# Side-chain swaps in a minibinder for a Flowering Locus T-like protein

The target is a Flowering Locus T-like protein from Triticinae.

Target sequence: MLRSRDPLIIGRIVGDVVDYFDASARLKVSYGNREITVGSELRPSQVANQPTVRITGRAGSLYTLVMVDPDVPGPSDPSEREYLHWFVTDIPEGGDVGHGTEVVAYEKPQPTAGIHRLAFVVFRQAAREAIYAPGWRSNFITRDMAECYNLGAPVAAAYFNCQREGSCGGRRWQG

Starting binder: MKKKEKKLKKMLKFRMRQAKRQIKTKLKKSDNDDDREENIKKVMKEMKMLVKKLKKFIKKDFQ

Predicted complex (target, then binder):
């Protein structure tokens, strides 16, 4: 449901990471037994290990998942936008992400400044694809990847907020 | 054009875009003219080496 109150629009994942899209798949991301609520906050310790991910959509399809941080090194000046945390291809519809091909291994979020968004973006593949790892995790642009590999518009997305454990949310020196 | 060749072209296109952004980002982080010049030289050297590695990768996959 793509309305002005959509958490992806409110959280500016639409805009900063992807263009507006009509969702055509359902994305379920769970850390431990907790399915994330889009736009909620999770601590670095809660996301240290890769989540389980299930994509429900067109039967028989394969999906590409990326997990990116558009707020690196910090949200005030995200000069290294986007930072790639995870990249998995050939994920079967209805199956777990573990059945896919891991192109870039999960790297736990470790925000050092401010509140970072950690976005999961899903694309439907036309066929099984040989998609190669990028040169770097930093300056990864999800739009560029999708364009270069002809993945089309996203079919689903989700995100959570994350900040340094014990942080005051960046308000320790207002003045 | 073979499917493998098309896939490698896609990969190269993306990696070159990313490499250009890496260079742009490193140039913006310079604080003064002396540091900026030195950082530019280091980044250009690294990017030239990465481009050479990518060209070798493409050649290997086409053979």
């Amino acid at each position: 449901m793509l309305r002005s109150r959509d958490p992806l629009i409110i959280g500016r994942i639409v805009g900063d990471v992807v263009d507006y899209f009509d969702a055509s798949a359902r994305l379920k991301v769970s850390y431990g037994n907790r399915e994330i609520t889009v736009g909620s906050e999770l601590r670095p310790s809660q996301v240290a290990n890769q989540p389980t991910v299930r994509i429900t959509g067109r039967a028989g399809s394969l999906y590409t998942l990326v997990m990116v941080d558009p707020d690196v090194p910090g949200p005030s000046d995200p000069s290294e936008r986007e930072y790639l945390h995870w990249f998995v291809t050939d994920i079967p519809e209805g199956g777990d992400v573990g059945h896919g091909t891991e192109v870039v291994a999960y790297e736990k979020p470790q925000p050092t400044a401010g509140i970072h968004r950690l976005a999961f973006v899903v694309f439907r593949q036309a066929a099984r694809e040989a998609i190669y790892a990028p040169g770097w995790r930093s300056n990864f642009i999800t739009r560029d990847m999708a364009e270069c590999y002809n993945l089309g518009a996203p079919v689903a997305a989700a995100y959570f907020n994350c900040q340094r454990e014990g942080s005051c949310g960046g308000r320790r020196w207002q003045g | 054009m073979k499917k493998k060749e098309k896939k490698l072209k896609k990969m190269l296109k993306f990696r070159m875009r990313q490499a250009k952004r890496q260079i742009k980002t490193k140039l913006k982080k310079s604080d003064n003219d002396d540091d900026r010049e030195e950082n530019i030289k280091k980044v250009m050297k690294e990017m030239k080496m990465l481009v050479k590695k990518l060209k070798k990768f493409i050649k290997k996959d086409f053979q």

All structures and binding outcomes here come from computed models of the complex, not from measurements.

## Leu8Val, Gln18Lys, Gln22His and Lys29Glu

The binder is modified through Leu8Val, Gln18Lys, Gln22His and Lys29Glu, all in its first helix, and its predicted affinity falls sharply. The mutant cannot be placed reliably. In the starting binder, Leu8 rests on target Tyr132, Gln18 and Gln22 hydrogen-bond to the target's Gly135–Asn139 loop, and Lys29 pairs with target Glu80. Lost amides and a reversed charge are plausible causes.

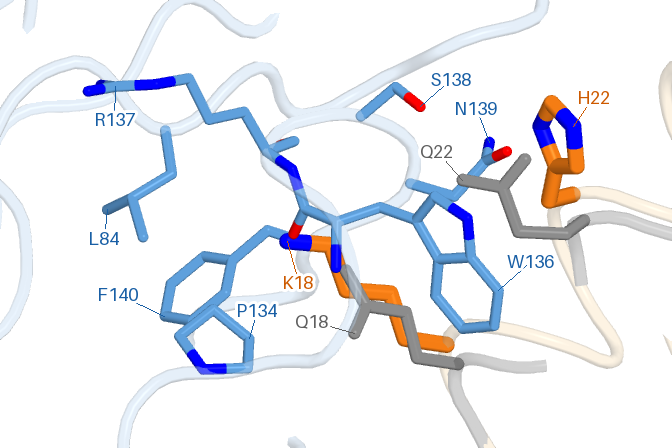
Gln18Lys and Gln22His, overlaid on the earlier pose near target Trp136 and Ser138, with old side chains gray, new ones orange and target residues blue. Throughout, dashed lines are the polar contacts of just the one model drawn; the text counts only contacts that most of the models share.

## Arg17Leu and Lys29Tyr

As far as predicted binding goes, Arg17Leu with Lys29Tyr is detrimental. No dependable pose emerges, but neither newcomer can replace the salt bridges from binder Arg17 to target Asp144 and Glu147, or from Lys29 to target Glu80.

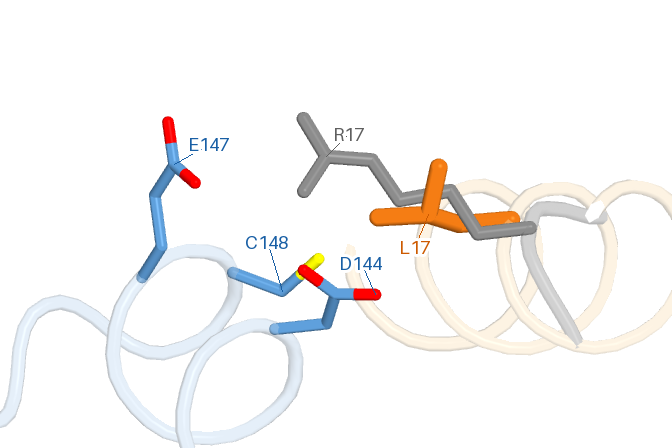
Arg17Leu beside target Asp144, Glu147 and Cys148.

## Lys7Gln, Arg15Met, Arg17Ala and Lys29Gln

In the Lys7Gln, Arg15Met, Arg17Ala and Lys29Gln mutant, modelled recognition about equals that of the starting design, which is retained. The same salt bridges vanish, so their loss alone is unlikely to explain the previous result. Binder Gln7 gains a hydrogen bond to the backbone of target Ala130, perhaps compensating, while Met15 trades a backbone bond for packing against target Gly135.

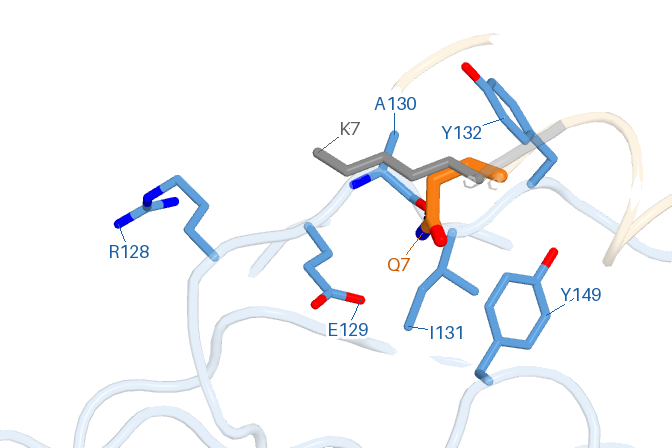
Lys7Gln near target Ala130 and Tyr132.

## Lys7Arg and Met47Glu

With Lys7Arg and Met47Glu, predicted affinity holds steady, and neither swap is kept. Binder Arg7 only grazes target Glu129, Ala130 and Tyr132, and Glu47, in the second helix, hardly reaches target Trp136.

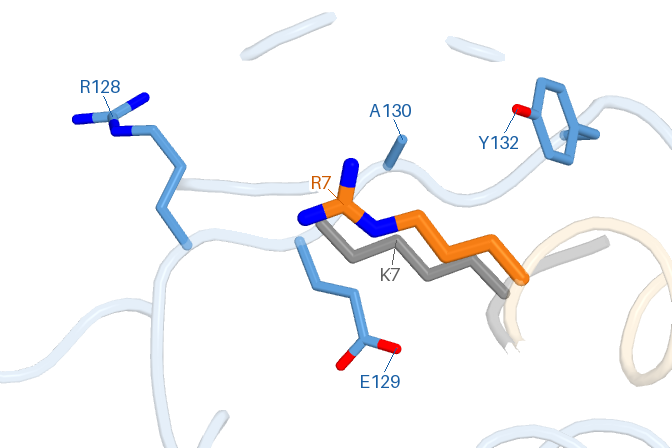
Lys7Arg near target Glu129, Ala130 and Tyr132.

## Lys10Pro, Arg15Gln, Gln22Lys and Met47Leu

For computed binding, the combination of Lys10Pro, Arg15Gln, Gln22Lys and Met47Leu is beneficial, and all four carry forward. Binder Gln15 preserves the hydrogen bond to target Ala133's backbone and adds packing against Pro134 and Gly135, while binder Arg21 gains a bond to target Asn139's backbone. However, Pro10 loses target Cys148, Lys22 gives up some hydrogen bonding, and Leu47 makes no lasting contact. A closer fit to the target loop may explain the gain, but no swap is isolated.

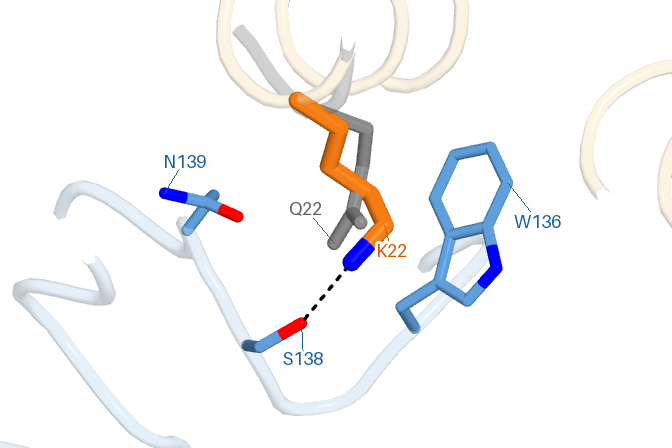
Gln22Lys beside target Trp136, Ser138 and Asn139.

## Phe14Ile, Gln15Trp, Gln18Glu and Thr25Ile

In the Phe14Ile, Gln15Trp, Gln18Glu and Thr25Ile mutant, predicted recognition is far poorer than in the best design so far, and the pose is uncertain. Binder Phe14 normally covers a largely hydrophobic target patch including Pro134, Phe140, Met145 and Cys148, which isoleucine may underfill. Glutamate at 18 also cannot donate glutamine's hydrogen bonds to backbone carbonyls.

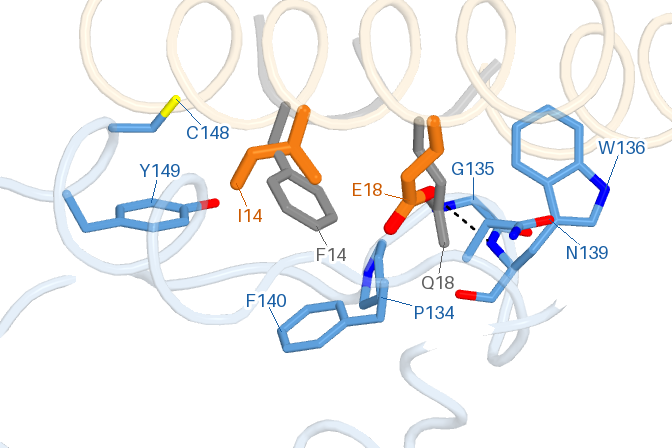
Gln18Glu and Phe14Ile near target Pro134, Trp136 and Phe140.

## Arg21Lys and Lys53Trp

Arg21Lys and Lys53Trp leave expected affinity about level and are not adopted. Binder Lys21 still lies against target Asn139 and Ile141 but loses the backbone bond and a salt bridge to Asp144. Binder Trp53 settles on target Pro134 and Gly135, possibly offsetting that loss.

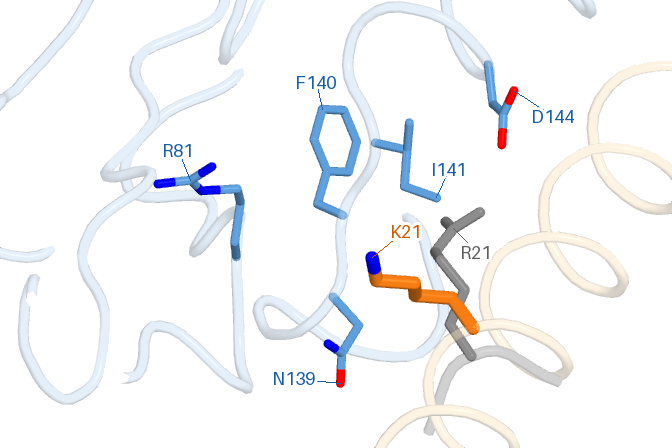
Arg21Lys beside target Asn139, Ile141 and Asp144.

## Gln18Asn and Ala19Ile

Where modelled binding is concerned, Gln18Asn with Ala19Ile is detrimental. Asparagine keeps the amide but is a carbon shorter, and the bonds to the target backbone at Gly135, Trp136 and Ser138 disappear, suggesting that reach matters. Binder Ile19 only brushes target Trp136, where the smaller alanine sits against it.

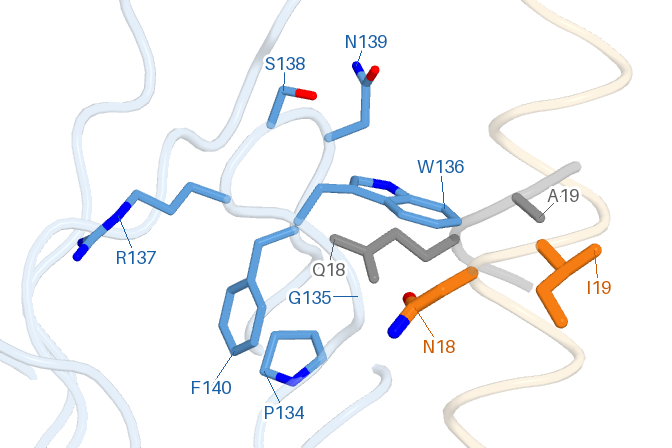
Gln18Asn and Ala19Ile near target Gly135, Trp136 and Ser138.

## Gln18Tyr and Lys22Ala

In the Gln18Tyr and Lys22Ala mutant, computed recognition is much poorer than in the best design so far, with no trustworthy pose. Tyrosine is probably ill shaped for glutamine's backbone bonds, and alanine is too short to mimic binder Lys22, which lies along target Trp136 and Asn139 and bonds to Ser138.

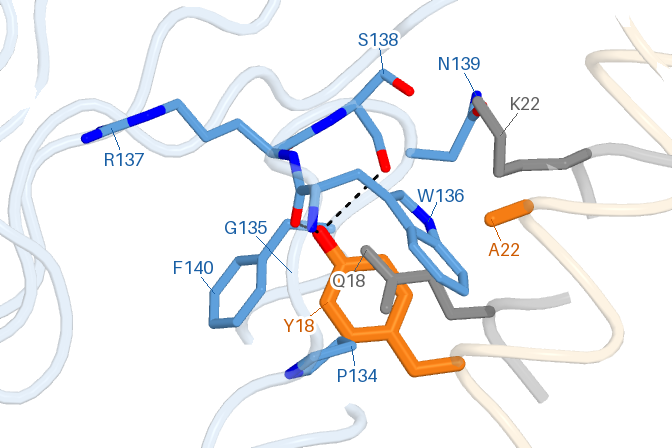
Gln18Tyr and Lys22Ala near target Trp136, Ser138 and Asn139.

## Leu50His and Phe57Lys

The second helix is modified through Leu50His and Phe57Lys, and predicted affinity rises, so both carry forward. Where binder Leu50 simply leans on target Trp136, His50 hydrogen-bonds to the target backbone at Ala133, Pro134 and Gly135. Binder Lys57 maintains the packing against target Tyr132. A polar ring satisfying exposed backbone is the likelier explanation, though the swaps are not tested separately.

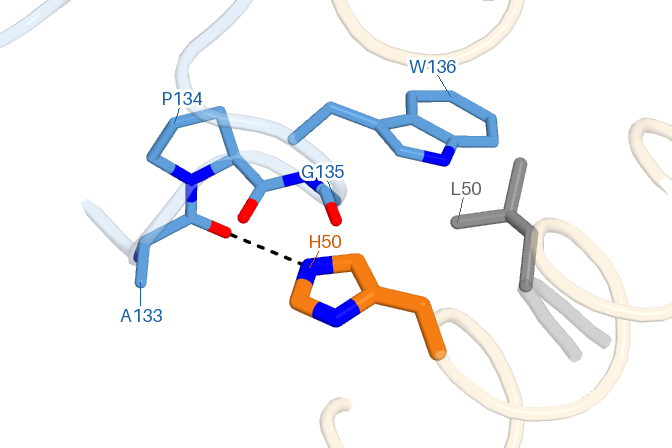
Leu50His beside target Ala133, Pro134, Gly135 and Trp136.

## Lys7Arg, Met11Gln, Lys13Gln and Arg21Lys

As far as predicted binding goes, Lys7Arg, Met11Gln, Lys13Gln and Arg21Lys are together neutral, and none is kept. Binder Gln11 adds hydrogen bonds to target Ala130, Tyr132 and Tyr149, but Lys21 loses the bridge to target Asp144 and Gln18 its bond to target Gly135. These changes may cancel.

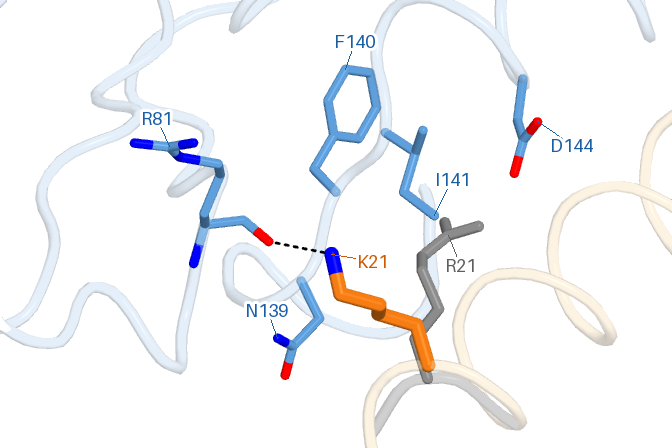
Arg21Lys near target Arg81, Asn139 and Asp144.

## Arg17Trp, Lys29Glu, Lys57Phe and Ile58Leu

In the Arg17Trp, Lys29Glu, Lys57Phe and Ile58Leu mutant, modelled recognition is far below that of the best design so far. Binder Trp17 lies against target Asp144 and Glu147 without balancing their charge, Glu29 approaches the likewise negative target Glu80, and Leu58 loses target Tyr132. Since the mutant with Ala17 and Gln29 is tolerated, bulk or repulsion may cost more than missing salt bridges.

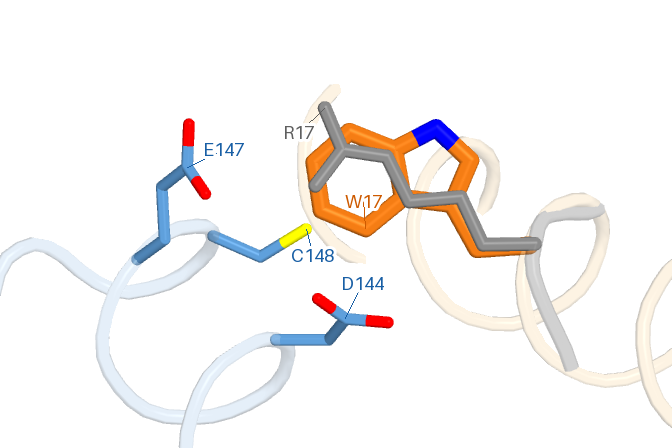
Arg17Trp beside target Asp144, Glu147 and Cys148.

## Phe14His and Arg21Tyr

With Phe14His and Arg21Tyr, computed affinity holds steady, and the pair is set aside. Binder His14 still contacts target Phe140, Met145 and Cys148, suggesting that another flat ring can serve here. Binder Tyr21 stays against target Asn139 and Ile141 and bonds to the backbone of Arg81.

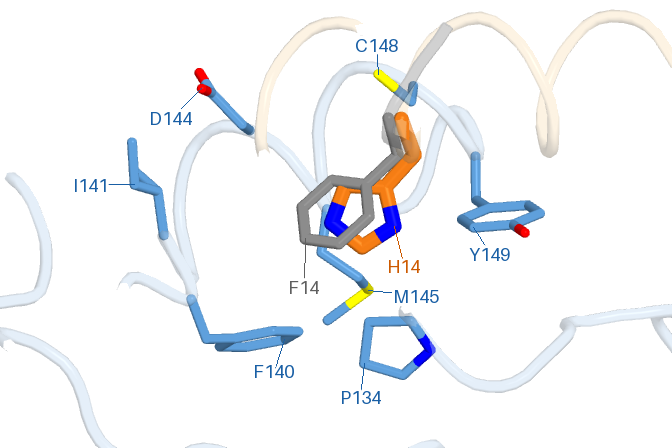
Phe14His among target Phe140, Met145, Cys148 and Tyr149.

## Phe14Tyr, Arg17Ser, Gln18Val and Lys22Asn

For predicted binding, the set of Phe14Tyr, Arg17Ser, Gln18Val and Lys22Asn is detrimental. Binder Tyr14 loses target Pro134 and Phe140, Ser17 forms no salt bridge, and the Val18 side chain cannot hydrogen-bond. Bonds from Asn22 to target Ser138 and Asn139 apparently do not make up the difference.

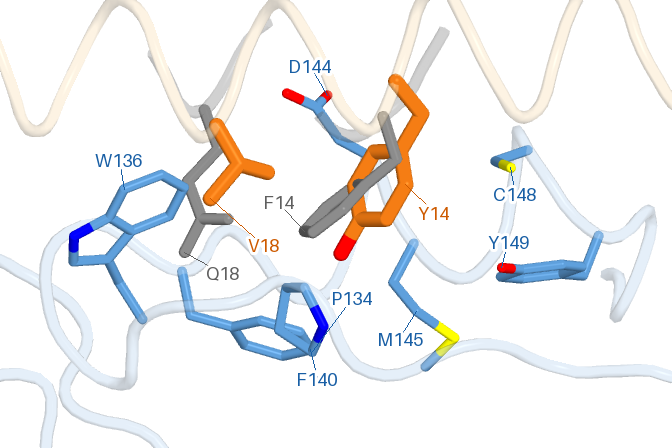
Phe14Tyr and Gln18Val near target Pro134, Trp136 and Met145.

## Met11Arg and Phe14Trp

In the Met11Arg and Phe14Trp mutant, predicted recognition improves over the best design so far, and both swaps are kept. Binder Met11 only skims the surface, whereas Arg11 forms a salt bridge with target Glu129 and lies along Tyr132, Cys148 and Tyr149. Binder Trp14 retains phenylalanine's contacts, and its larger ring also reaches target Tyr149. Either or both may drive the gain, which comes despite lost contacts at binder positions 7, 10 and 13.

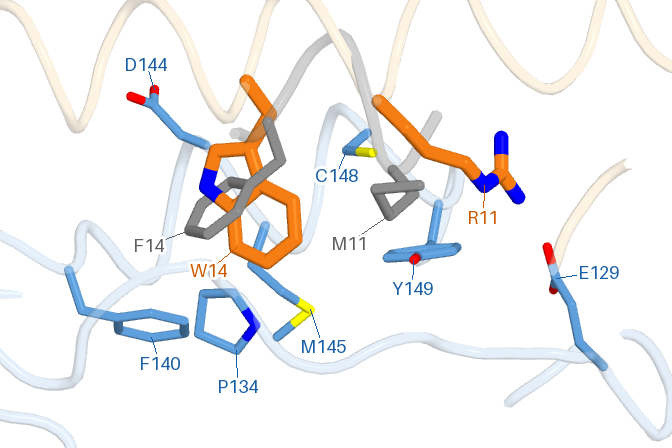
Phe14Trp and Met11Arg near target Glu129, Phe140 and Tyr149.

## Lys7Asp and Trp14Leu

The binder is modified through Lys7Asp and Trp14Leu, and its expected affinity falls. Position 7 has no stable target contact before or after, which points to Leu14. That smaller, nonaromatic side chain loses target Pro134, Phe140 and Tyr149.

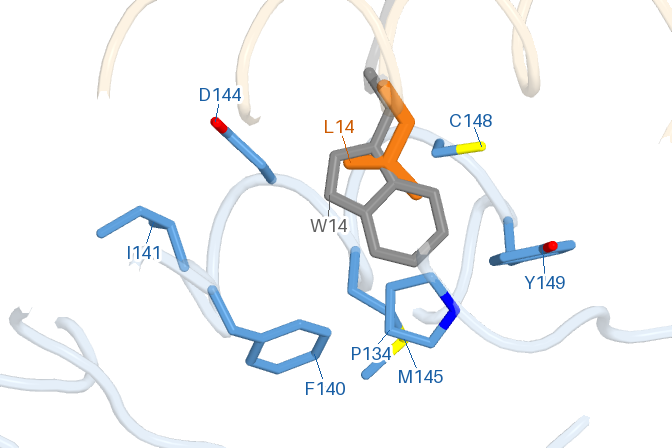
Trp14Leu among target Pro134, Phe140, Met145 and Tyr149.

## The resulting design

The best design overall carries Lys10Pro, Met11Arg, Phe14Trp, Arg15Gln, Gln22Lys, Met47Leu, Leu50His and Phe57Lys. Its predicted binding is far better than the starting design's, and its interface is modelled with confidence.

Final binder: MKKKEKKLKPRLKWQMRQAKRKIKTKLKKSDNDDDREENIKKVMKELKMHVKKLKKKIKKDFQ

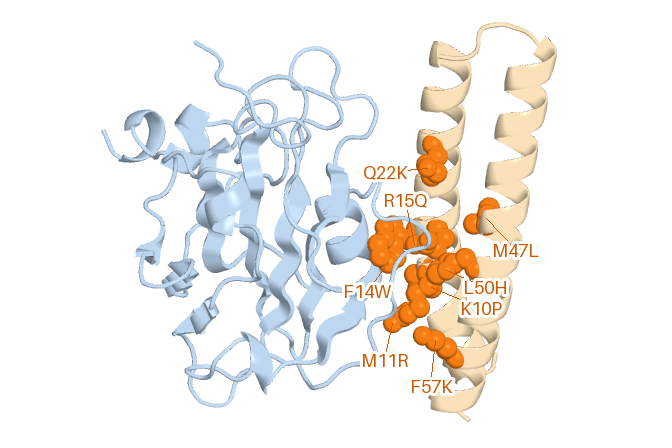
The whole complex, with the target pale blue, the binder pale orange and side chains that differ from the start as orange spheres.

## What this target wants

The predictions favor an aromatic ring at binder position 14, against target Phe140, Met145 and Cys148. Tryptophan does best, accompanied by Arg11 reaching target Glu129, and histidine appears tolerable.

They also favor hydrogen bonds to the target's Ala133–Ser138 backbone from binder Gln15, Gln18 and His50. Every mutant replacing Gln18 fares worse, although each includes other swaps. Binder Ala19, Lys22, Val43, Glu46 and Leu47 surround target Trp136, while binder Leu54, Lys57, Ile58 and Asp61 gather around target Tyr132, largely offering aliphatic surface to those rings. Binder position 21 appears to accept arginine, lysine or tyrosine against target Asn139 and Ile141, and binder Arg17 suits target Asp144 and Glu147 without being essential.

With the caution that all come from combined swaps, the binder features to avoid are an aliphatic residue at 14, any replacement of Gln18, a bulky hydrophobic residue at 17, and a negative charge at 29 beside target Glu80.